Scientist: A proline lies within a helical stretch of this site, with a methionine and several glutamates nearby. The target is an HTH tetR-type domain-containing protein from Halanaerobiales, and the binder is an antibody Fv, its heavy (HC) and light (LC) chains each numbered sequentially.

Target: MPRHFSQQEQELIREELIEKGKELIAVFGLKKTTISDLTKAVGISKGSFYNFFSSKEELFFTIFELEGDKLRGEISQQILNNSKNAARGLKGLIKVILREMEENPIISKIYNSDDLDYAYQKLSKEQWDEHRSLSVKALIPVIEMWQEQGGLIEEDPEIIINVIRAVISISLHKKEIGEEIYPETMDLLIDLVTEGLTVKRN

Starting Fv: VH: QVQLQESGPGLVAPSQSLSITCTVSGFSLSSYTVNWVRQPPGKGLEWLGMISRRGSTEYNSALKSRLSISKDNSKSQVFLKMNSLHTDDTARYYCARGFYELLKYWGQGTTVTVSS VL: DIVLTQSPASLSASVGETVTITCRASGNIFVYLAWYQQKQGKSPQLLVYYITNLLDGVPSRFSGSGSGTQYSLKINSLQPDDFGSYYCQHFLSNGTFGGGTKLEIK

A model of the two together, with the target as the first chain:
Amino acid sequence: MPRHFSQQEQELIREELIEKGKELIAVFGLKKTTISDLTKAVGISKGSFYNFFSSKEELFFTIFELEGDKLRGEISQQILNNSKNAARGLKGLIKVILREMEENPIISKIYNSDDLDYAYQKLSKEQWDEHRSLSVKALIPVIEMWQEQGGLIEEDPEIIINVIRAVISISLHKKEIGEEIYPETMDLLIDLVTEGLTVKRN
Amino acid sequence: QVQLQESGPGLVAPSQSLSITCTVSGFSLSSYTVNWVRQPPGKGLEWLGMISRRGSTEYNSALKSRLSISKDNSKSQVFLKMNSLHTDDTARYYCARGFYELLKYWGQGTTVTVSS
Amino acid sequence: DIVLTQSPASLSASVGETVTITCRASGNIFVYLAWYQQKQGKSPQLLVYYITNLLDGVPSRFSGSGSGTQYSLKINSLQPDDFGSYYCQHFLSNGTFGGGTKLEIK
Repeated sequence: MPRHFSQQEQELIREELIEKGKELIAVFGLKKTTISDLTKAVGISKGSFYNFFSSKEELFFTIFELEGDKLRGEISQQILNNSKNAARGLKGLIKVILREMEENPIISKIYNSDDLDYAYQKLSKEQWDEHRSLSVKALIPVIEMWQEQGGLIEEDPEIIINVIRAVISISLHKKEIGEEIYPETMDLLIDLVTEGLTVKRN
Repeated sequence: QVQLQESGPGLVAPSQSLSITCTVSGFSLSSYTVNWVRQPPGKGLEWLGMISRRGSTEYNSALKSRLSISKDNSKSQVFLKMNSLHTDDTARYYCARGFYELLKYWGQGTTVTVSS
Repeated sequence: DIVLTQSPASLSASVGETVTITCRASGNIFVYLAWYQQKQGKSPQLLVYYITNLLDGVPSRFSGSGSGTQYSLKINSLQPDDFGSYYCQHFLSNGTFGGGTKLEIK
């Protein structure tokens, strides 16, 4: 007699798929992680996987959004701690994002390997664009707050945010810059960008 | 002095359209986002939508099919249009500005009654 | 969409009392929480943004706190001018308001 999962069991299995998925993808990447790998790790059948996710790419997108929520929490601490200091807040925000990009196994695998190209080909452009749009939306009020305080230049907040995103995206090209000089290059770039975006006191 | 002032029709019949004008002063519409919020009598606040400095709009998903927000930067005016009015659309309508959707500056509001 | 649930819906208190109003979110809204005050017949006024930051001119007897999905506004030593309605708002995606809390004099 086939056994249906209770609502409680379904939620536990979904959470296990997410956690085991993070572990497997962090080690092997999205492309090499199979549904069979995932279901064996959780102790469910391959067919049962589809009760929770339509594909491994959907699971990956779910994992990426959850890790994105963790990053938004880190960004939120920078906002809270620096609500009245635009220069320190902006620099801290850039550094937190860069650290997460470099230290988070999921984010590192997505952005520093073939997984980004694979995910882009498998996920809709709308899913990626909607995620970027939500991130930009979340930062706009922060930029406007610092501008109203006189701490940031009078530029369109969306342009300011895209300057920051351009700096962050350079982290994906360490080899092109030169891995030995990359840390010093990024430190200088962050200082120059932060100085250029902030209003000098005087 | 940042100021916003709403001007609307007062009384409108059901199934008709509502048009409200928000006239702003003390800031440029090319530099700031303006939001619309309404409040039915005796009820809470409901965000309707906004128009960004670049003219892009976002709307409350429950009302999106009936709402249109536009602006004229040179006249310092933002316009709210709502189609297919119901009596439930009776409310005080506010325009507001602040840090994007975080609303520091409010107009005094204008009351619109939808009644047959 | 993230829904905000305020409690209590109404509250009676005397001048000099301390009250706490709560706002519960259906999902994590991080620091993107604000509180507004609306006195009878007036427009709403922003009091607190980013959970804890008081807008200039707001008395220090107001304080905000919370994280994740649970947030509070505390008013110490209530004054006659503090009675009215209070709304929380998240502005993480669209500017969604809570249902409100009416604070009435006992």

Colleague: Every structure and binding effect here is computed, and none is measured.

Scientist: Take LC p.Tyr49Arg. Is predicted binding stronger or weaker?

Colleague: Much weaker. This framework tyrosine rests against target Met145, whereas the mutant has no reliable pose. A charged side chain probably suits that hydrophobic partner poorly.

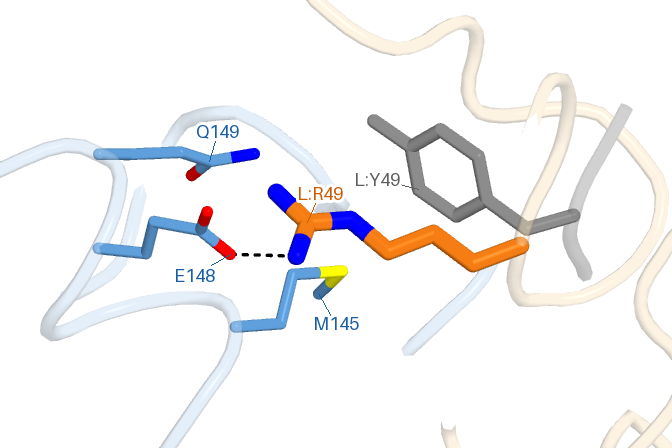
LC p.Tyr49Arg near target Met145 and Glu148, with the old side chain gray, the new one orange and target residues blue. Dashes in these pictures mark polar contacts in a single prediction; the text follows the consensus of the predictions, so the two can differ.

Scientist: Any predicted penalty from LC p.Asn53Leu?

Colleague: None; it's a large bonus. In CDR-L2, a hydrogen bond to target Ser83 gives way to a glancing contact, while LC Leu92 gains packing against target Lys137. Those changes hardly explain so large a gain. This mutant becomes the template, our best so far.

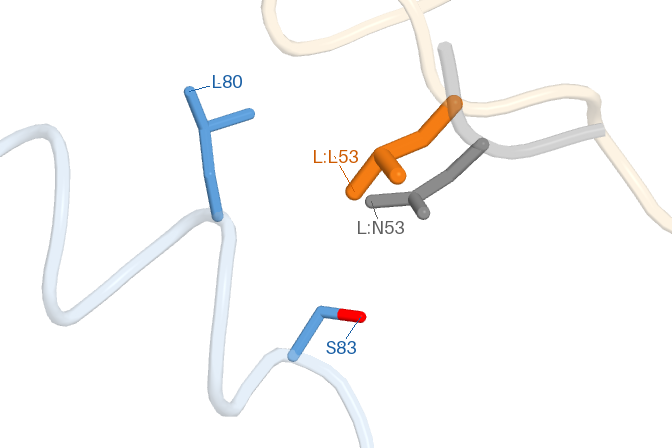
LC p.Asn53Leu near target Leu80 and Ser83.

Scientist: Does HC p.Ser31Gly + p.Tyr100Phe weaken or strengthen modelled binding?

Colleague: It weakens it. Position 31 makes no lasting contact either way. In CDR-H3, phenylalanine keeps tyrosine's packing against target Lys137, Ile140 and Pro141, and its backbone hydrogen bond to Glu144. HC Arg53 even gains a salt bridge to target Asp156, so the contacts leave the loss unexplained.

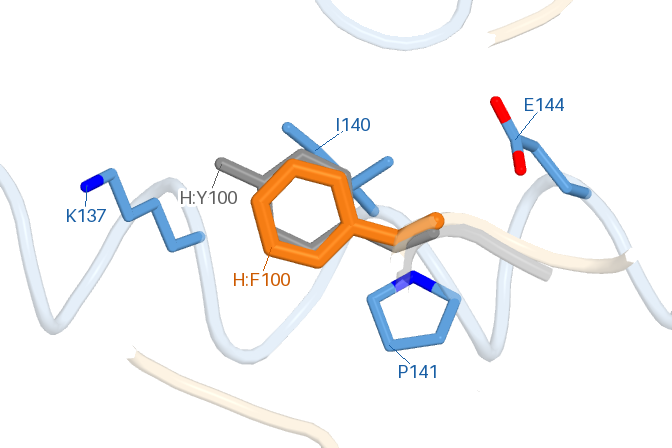
HC p.Tyr100Phe near target Lys137, Ile140, Pro141 and Glu144.

Scientist: Stronger or weaker, by prediction, with LC p.Leu92Gln?

Colleague: Weaker. This CDR-L3 leucine lies against target Leu134, Lys137 and Ala138; glutamine keeps only Ala138. A polar amide seems a poorer match for leucine and the hydrocarbon stem of lysine.

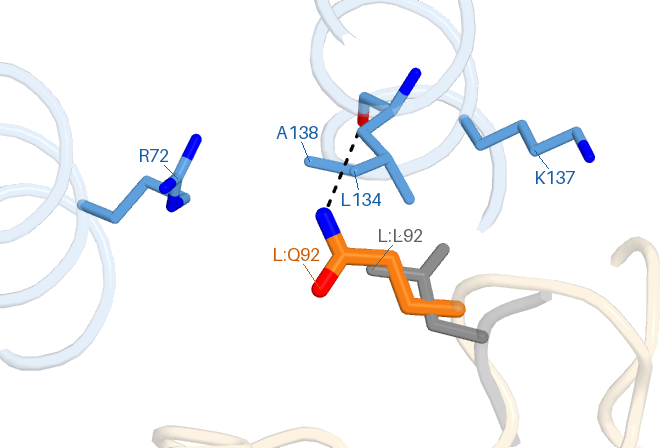
LC p.Leu92Gln near target Leu134, Lys137 and Ala138.

Scientist: Is a penalty expected from HC p.Gly98Lys + LC p.Leu53Val?

Colleague: Yes, a heavy one. In the template, HC Gly98 only brushes target Glu144, and LC Leu53 grazes target Ser83. The mutant has no dependable pose. Lysine might crowd CDR-H3, or valine might fit poorly, but their effects can't be separated.

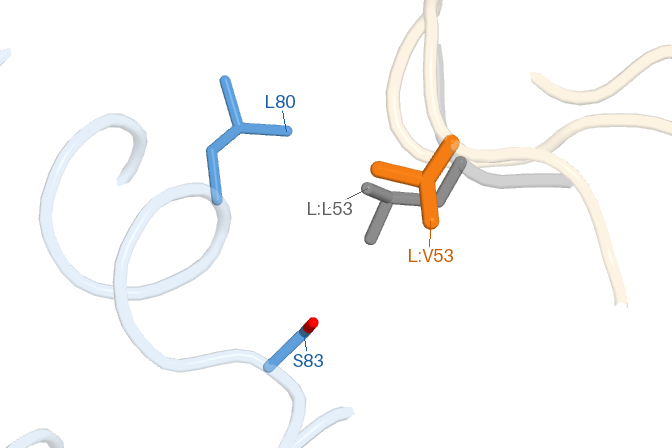
LC p.Leu53Val, overlaid on the template's pose, near target Leu80 and Ser83.

Scientist: Does LC p.Tyr50Arg weaken or strengthen predicted binding?

Colleague: It weakens it sharply. This CDR-L2 tyrosine contacts target Ile79 and Met145 and hydrogen-bonds to the Val142 backbone. With arginine, the placement becomes uncertain, plausibly because a charge replaces a ring among nonpolar side chains.

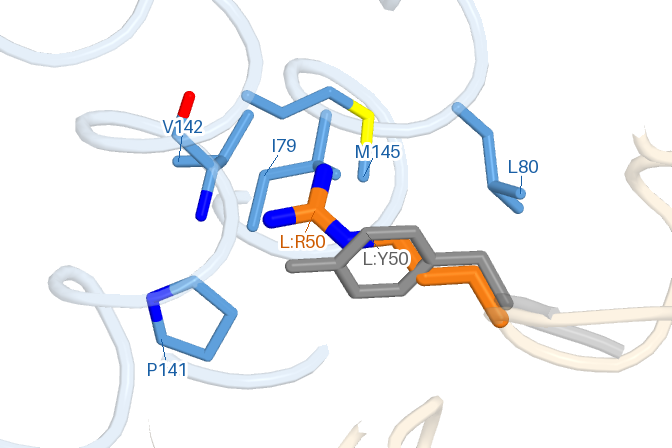
LC p.Tyr50Arg, overlaid on the template's pose, near target Ile79, Val142 and Met145.

Scientist: Which word fits computed binding for HC p.Phe99Ser, stronger or weaker?

Colleague: Weaker. The CDR-H3 ring spans target Pro141, Glu144, Met145 and Glu148. Serine offers just a hydrogen bond to Glu144, and HC Tyr105 loses its own to target Glu148. One polar bond apparently cannot replace that broad surface.

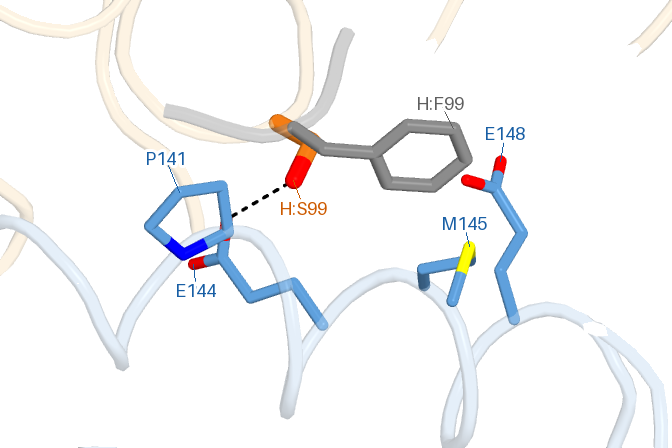
HC p.Phe99Ser near target Pro141, Glu144, Met145 and Glu148.

Scientist: Any modelled penalty from HC p.Leu102Thr?

Colleague: Yes, a large one. The leucine has no persistent target contact, yet the mutant lacks a trustworthy pose. Contacts don't explain this; perhaps leucine supports the shape of CDR-H3.

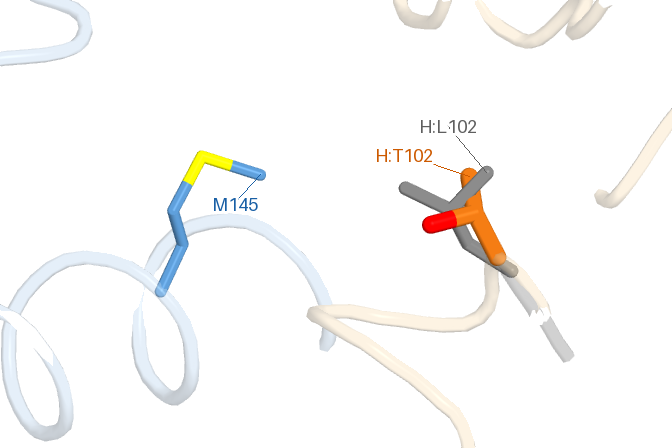
HC p.Leu102Thr, overlaid on the template's pose, near target Met145.

Scientist: Should we expect HC p.Arg54Phe to weaken or strengthen binding?

Colleague: Weaken it, greatly. This CDR-H2 arginine forms salt bridges with target Asp156 and Glu158. The mutant's pose is unreliable, and since phenylalanine cannot pair with carboxylates, lost charge is a likely cause.

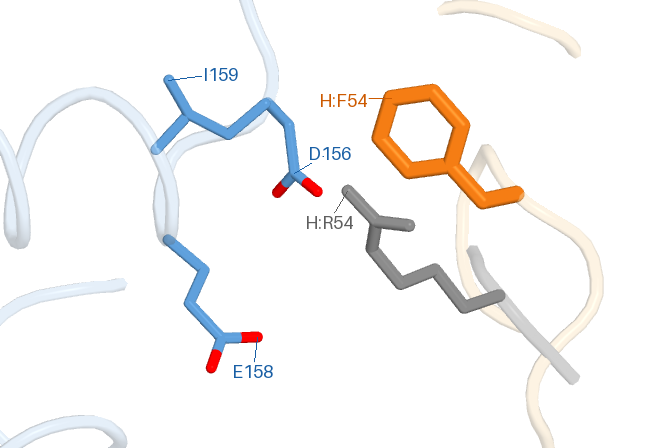
HC p.Arg54Phe near target Asp156, Glu158 and Ile159.

Scientist: And HC p.Tyr32Arg + p.Phe99Tyr: stronger or weaker in the prediction?

Colleague: Stronger. CDR-H1 position 32 goes from no stable contact to a salt bridge with target Glu154, while Tyr99 keeps the phenylalanine's contacts. HC Arg54 gains packing against target Asp156 but loses its bridge to Glu158. The new charge pair may help, though neither mutation appears alone. Both join LC Leu53 in the template.

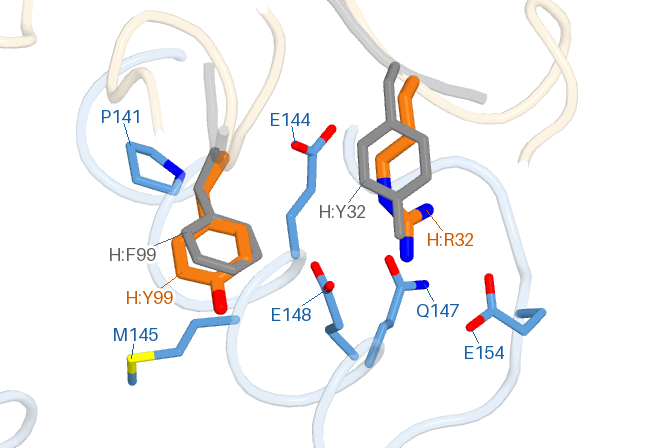
HC p.Tyr32Arg + p.Phe99Tyr near target Pro141, Glu144, Met145, Glu148 and Glu154.

Scientist: Does HC p.Ser52Asn carry a predicted penalty?

Colleague: None, and no real bonus either. This CDR-H2 serine has no regular partner, and asparagine merely skims target Glu158, presumably too lightly to matter. The template keeps serine.

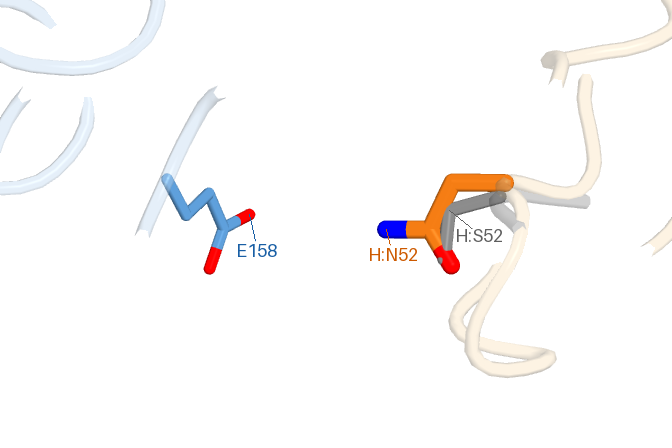
HC p.Ser52Asn near target Glu158.

Scientist: Does LC p.Phe30Ala + p.Phe91Trp weaken or strengthen computed binding?

Colleague: It weakens it greatly. In CDR-L1, Phe30 covers target Asp69, Arg72 and Gly73, all lost with alanine. In CDR-L3, tryptophan retains target Pro141, but HC Tyr100 loses it. HC Lys104 also loses its salt bridge to target Glu148. LC Leu53 takes over target Leu80 from LC Val31, and LC Tyr50 gains a hydrogen bond to the target's Ala138 backbone. The missing ring, the bulkier one or both may unsettle the fit.

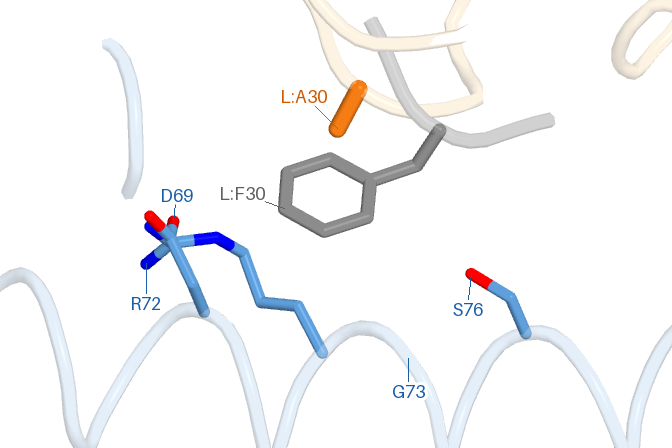
LC p.Phe30Ala near target Asp69, Arg72, Gly73 and Ser76.

Scientist: With LC p.Phe30Ala + p.Val31Gly, is expected binding stronger or weaker?

Colleague: Weaker. Here Ala30 keeps target Arg72 and makes a backbone hydrogen bond to Ser76. Val31 sits against target Ser76 and Leu80, whereas glycine scarcely reaches Ser76. LC Leu53 picks up Leu80, but LC Tyr50 loses target Val142 and Met145, and HC Arg54 stops packing against target Asp156. Both Ala30 mutants decline, suggesting the ring matters, although neither isolates it.

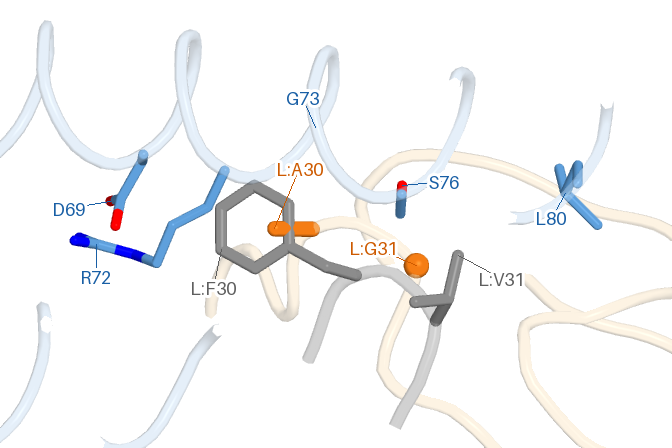
LC p.Phe30Ala + p.Val31Gly near target Asp69, Arg72, Gly73, Ser76 and Leu80.

Scientist: Any computed penalty from LC p.Leu55Ala?

Colleague: No, nor a bonus. Neither side chain at this CDR-L2 position holds a target contact. HC Lys104 loses its bridge to target Glu148, apparently at little cost. The template stands.

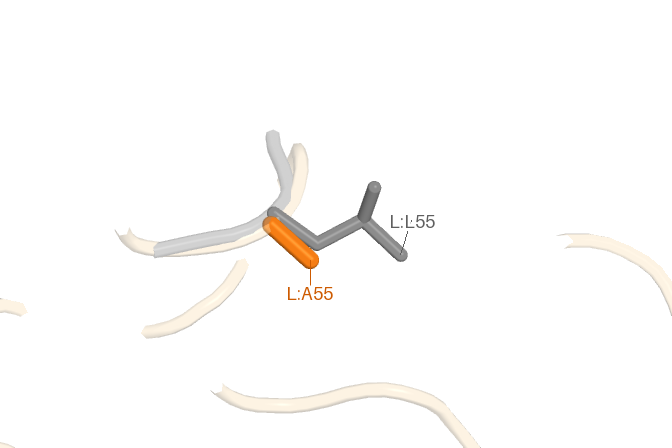
LC p.Leu55Ala, with no target residue close enough to draw.

Scientist: Does LC p.Ser93Asn + p.Asn94Thr weaken or strengthen predicted binding?

Colleague: Neither; it's about steady. In CDR-L3, Ser93 grazes target Leu134, and asparagine adds only a faint touch on Lys137. Position 94 has no consistent contact either way. Both seem peripheral, and the template is unchanged.

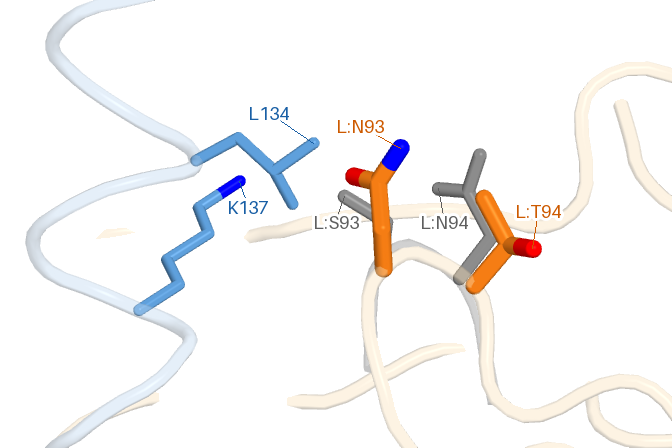
LC p.Ser93Asn + p.Asn94Thr near target Leu134 and Lys137.

Scientist: Which design comes out best overall?

Colleague: The one carrying HC p.Tyr32Arg + p.Phe99Tyr + LC p.Asn53Leu. Its modelled interface is confident, and its predicted binding is far better than the starting design's.

Final Fv: VH: QVQLQESGPGLVAPSQSLSITCTVSGFSLSSRTVNWVRQPPGKGLEWLGMISRRGSTEYNSALKSRLSISKDNSKSQVFLKMNSLHTDDTARYYCARGYYELLKYWGQGTTVTVSS VL: DIVLTQSPASLSASVGETVTITCRASGNIFVYLAWYQQKQGKSPQLLVYYITLLLDGVPSRFSGSGSGTQYSLKINSLQPDDFGSYYCQHFLSNGTFGGGTKLEIK

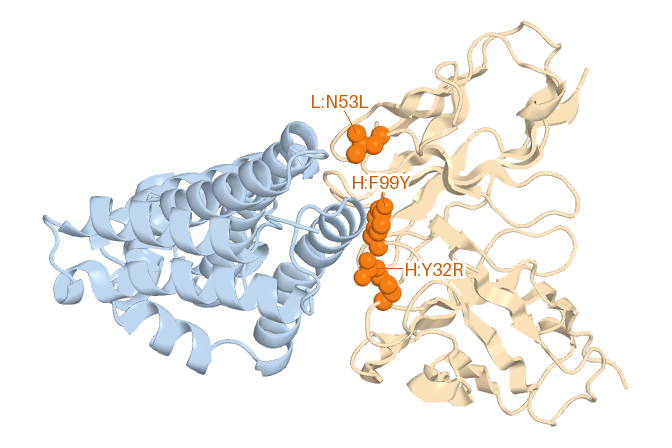
The final complex, target pale blue and binder pale orange, with side chains that differ from the start as orange spheres.

Scientist: So what does this target want from a binder?

Colleague: The predictions favor an aromatic centre with complementary charges around it. Rings at HC 99 and 100 and LC 49, 50 and 91 cover the surface around target Pro141 and Met145. LC Phe30 and Val31 extend the packing to the helix bearing target Arg72 and Leu80. Leucine is favored at LC 92, against target Leu134, Lys137 and Ala138, and at LC 53, beside target Ser83.

Among the charges, HC Arg32 pairs with target Glu154, HC Arg54 with target Asp156, and HC Arg97 and Lys104 with target Glu148. HC Glu58 meets target Lys137.

The predictions disfavor arginine at LC 49 or 50, serine at HC 99, glutamine at LC 92 and an aromatic replacement for HC Arg54. They also favor keeping HC Leu102, even without a direct target contact.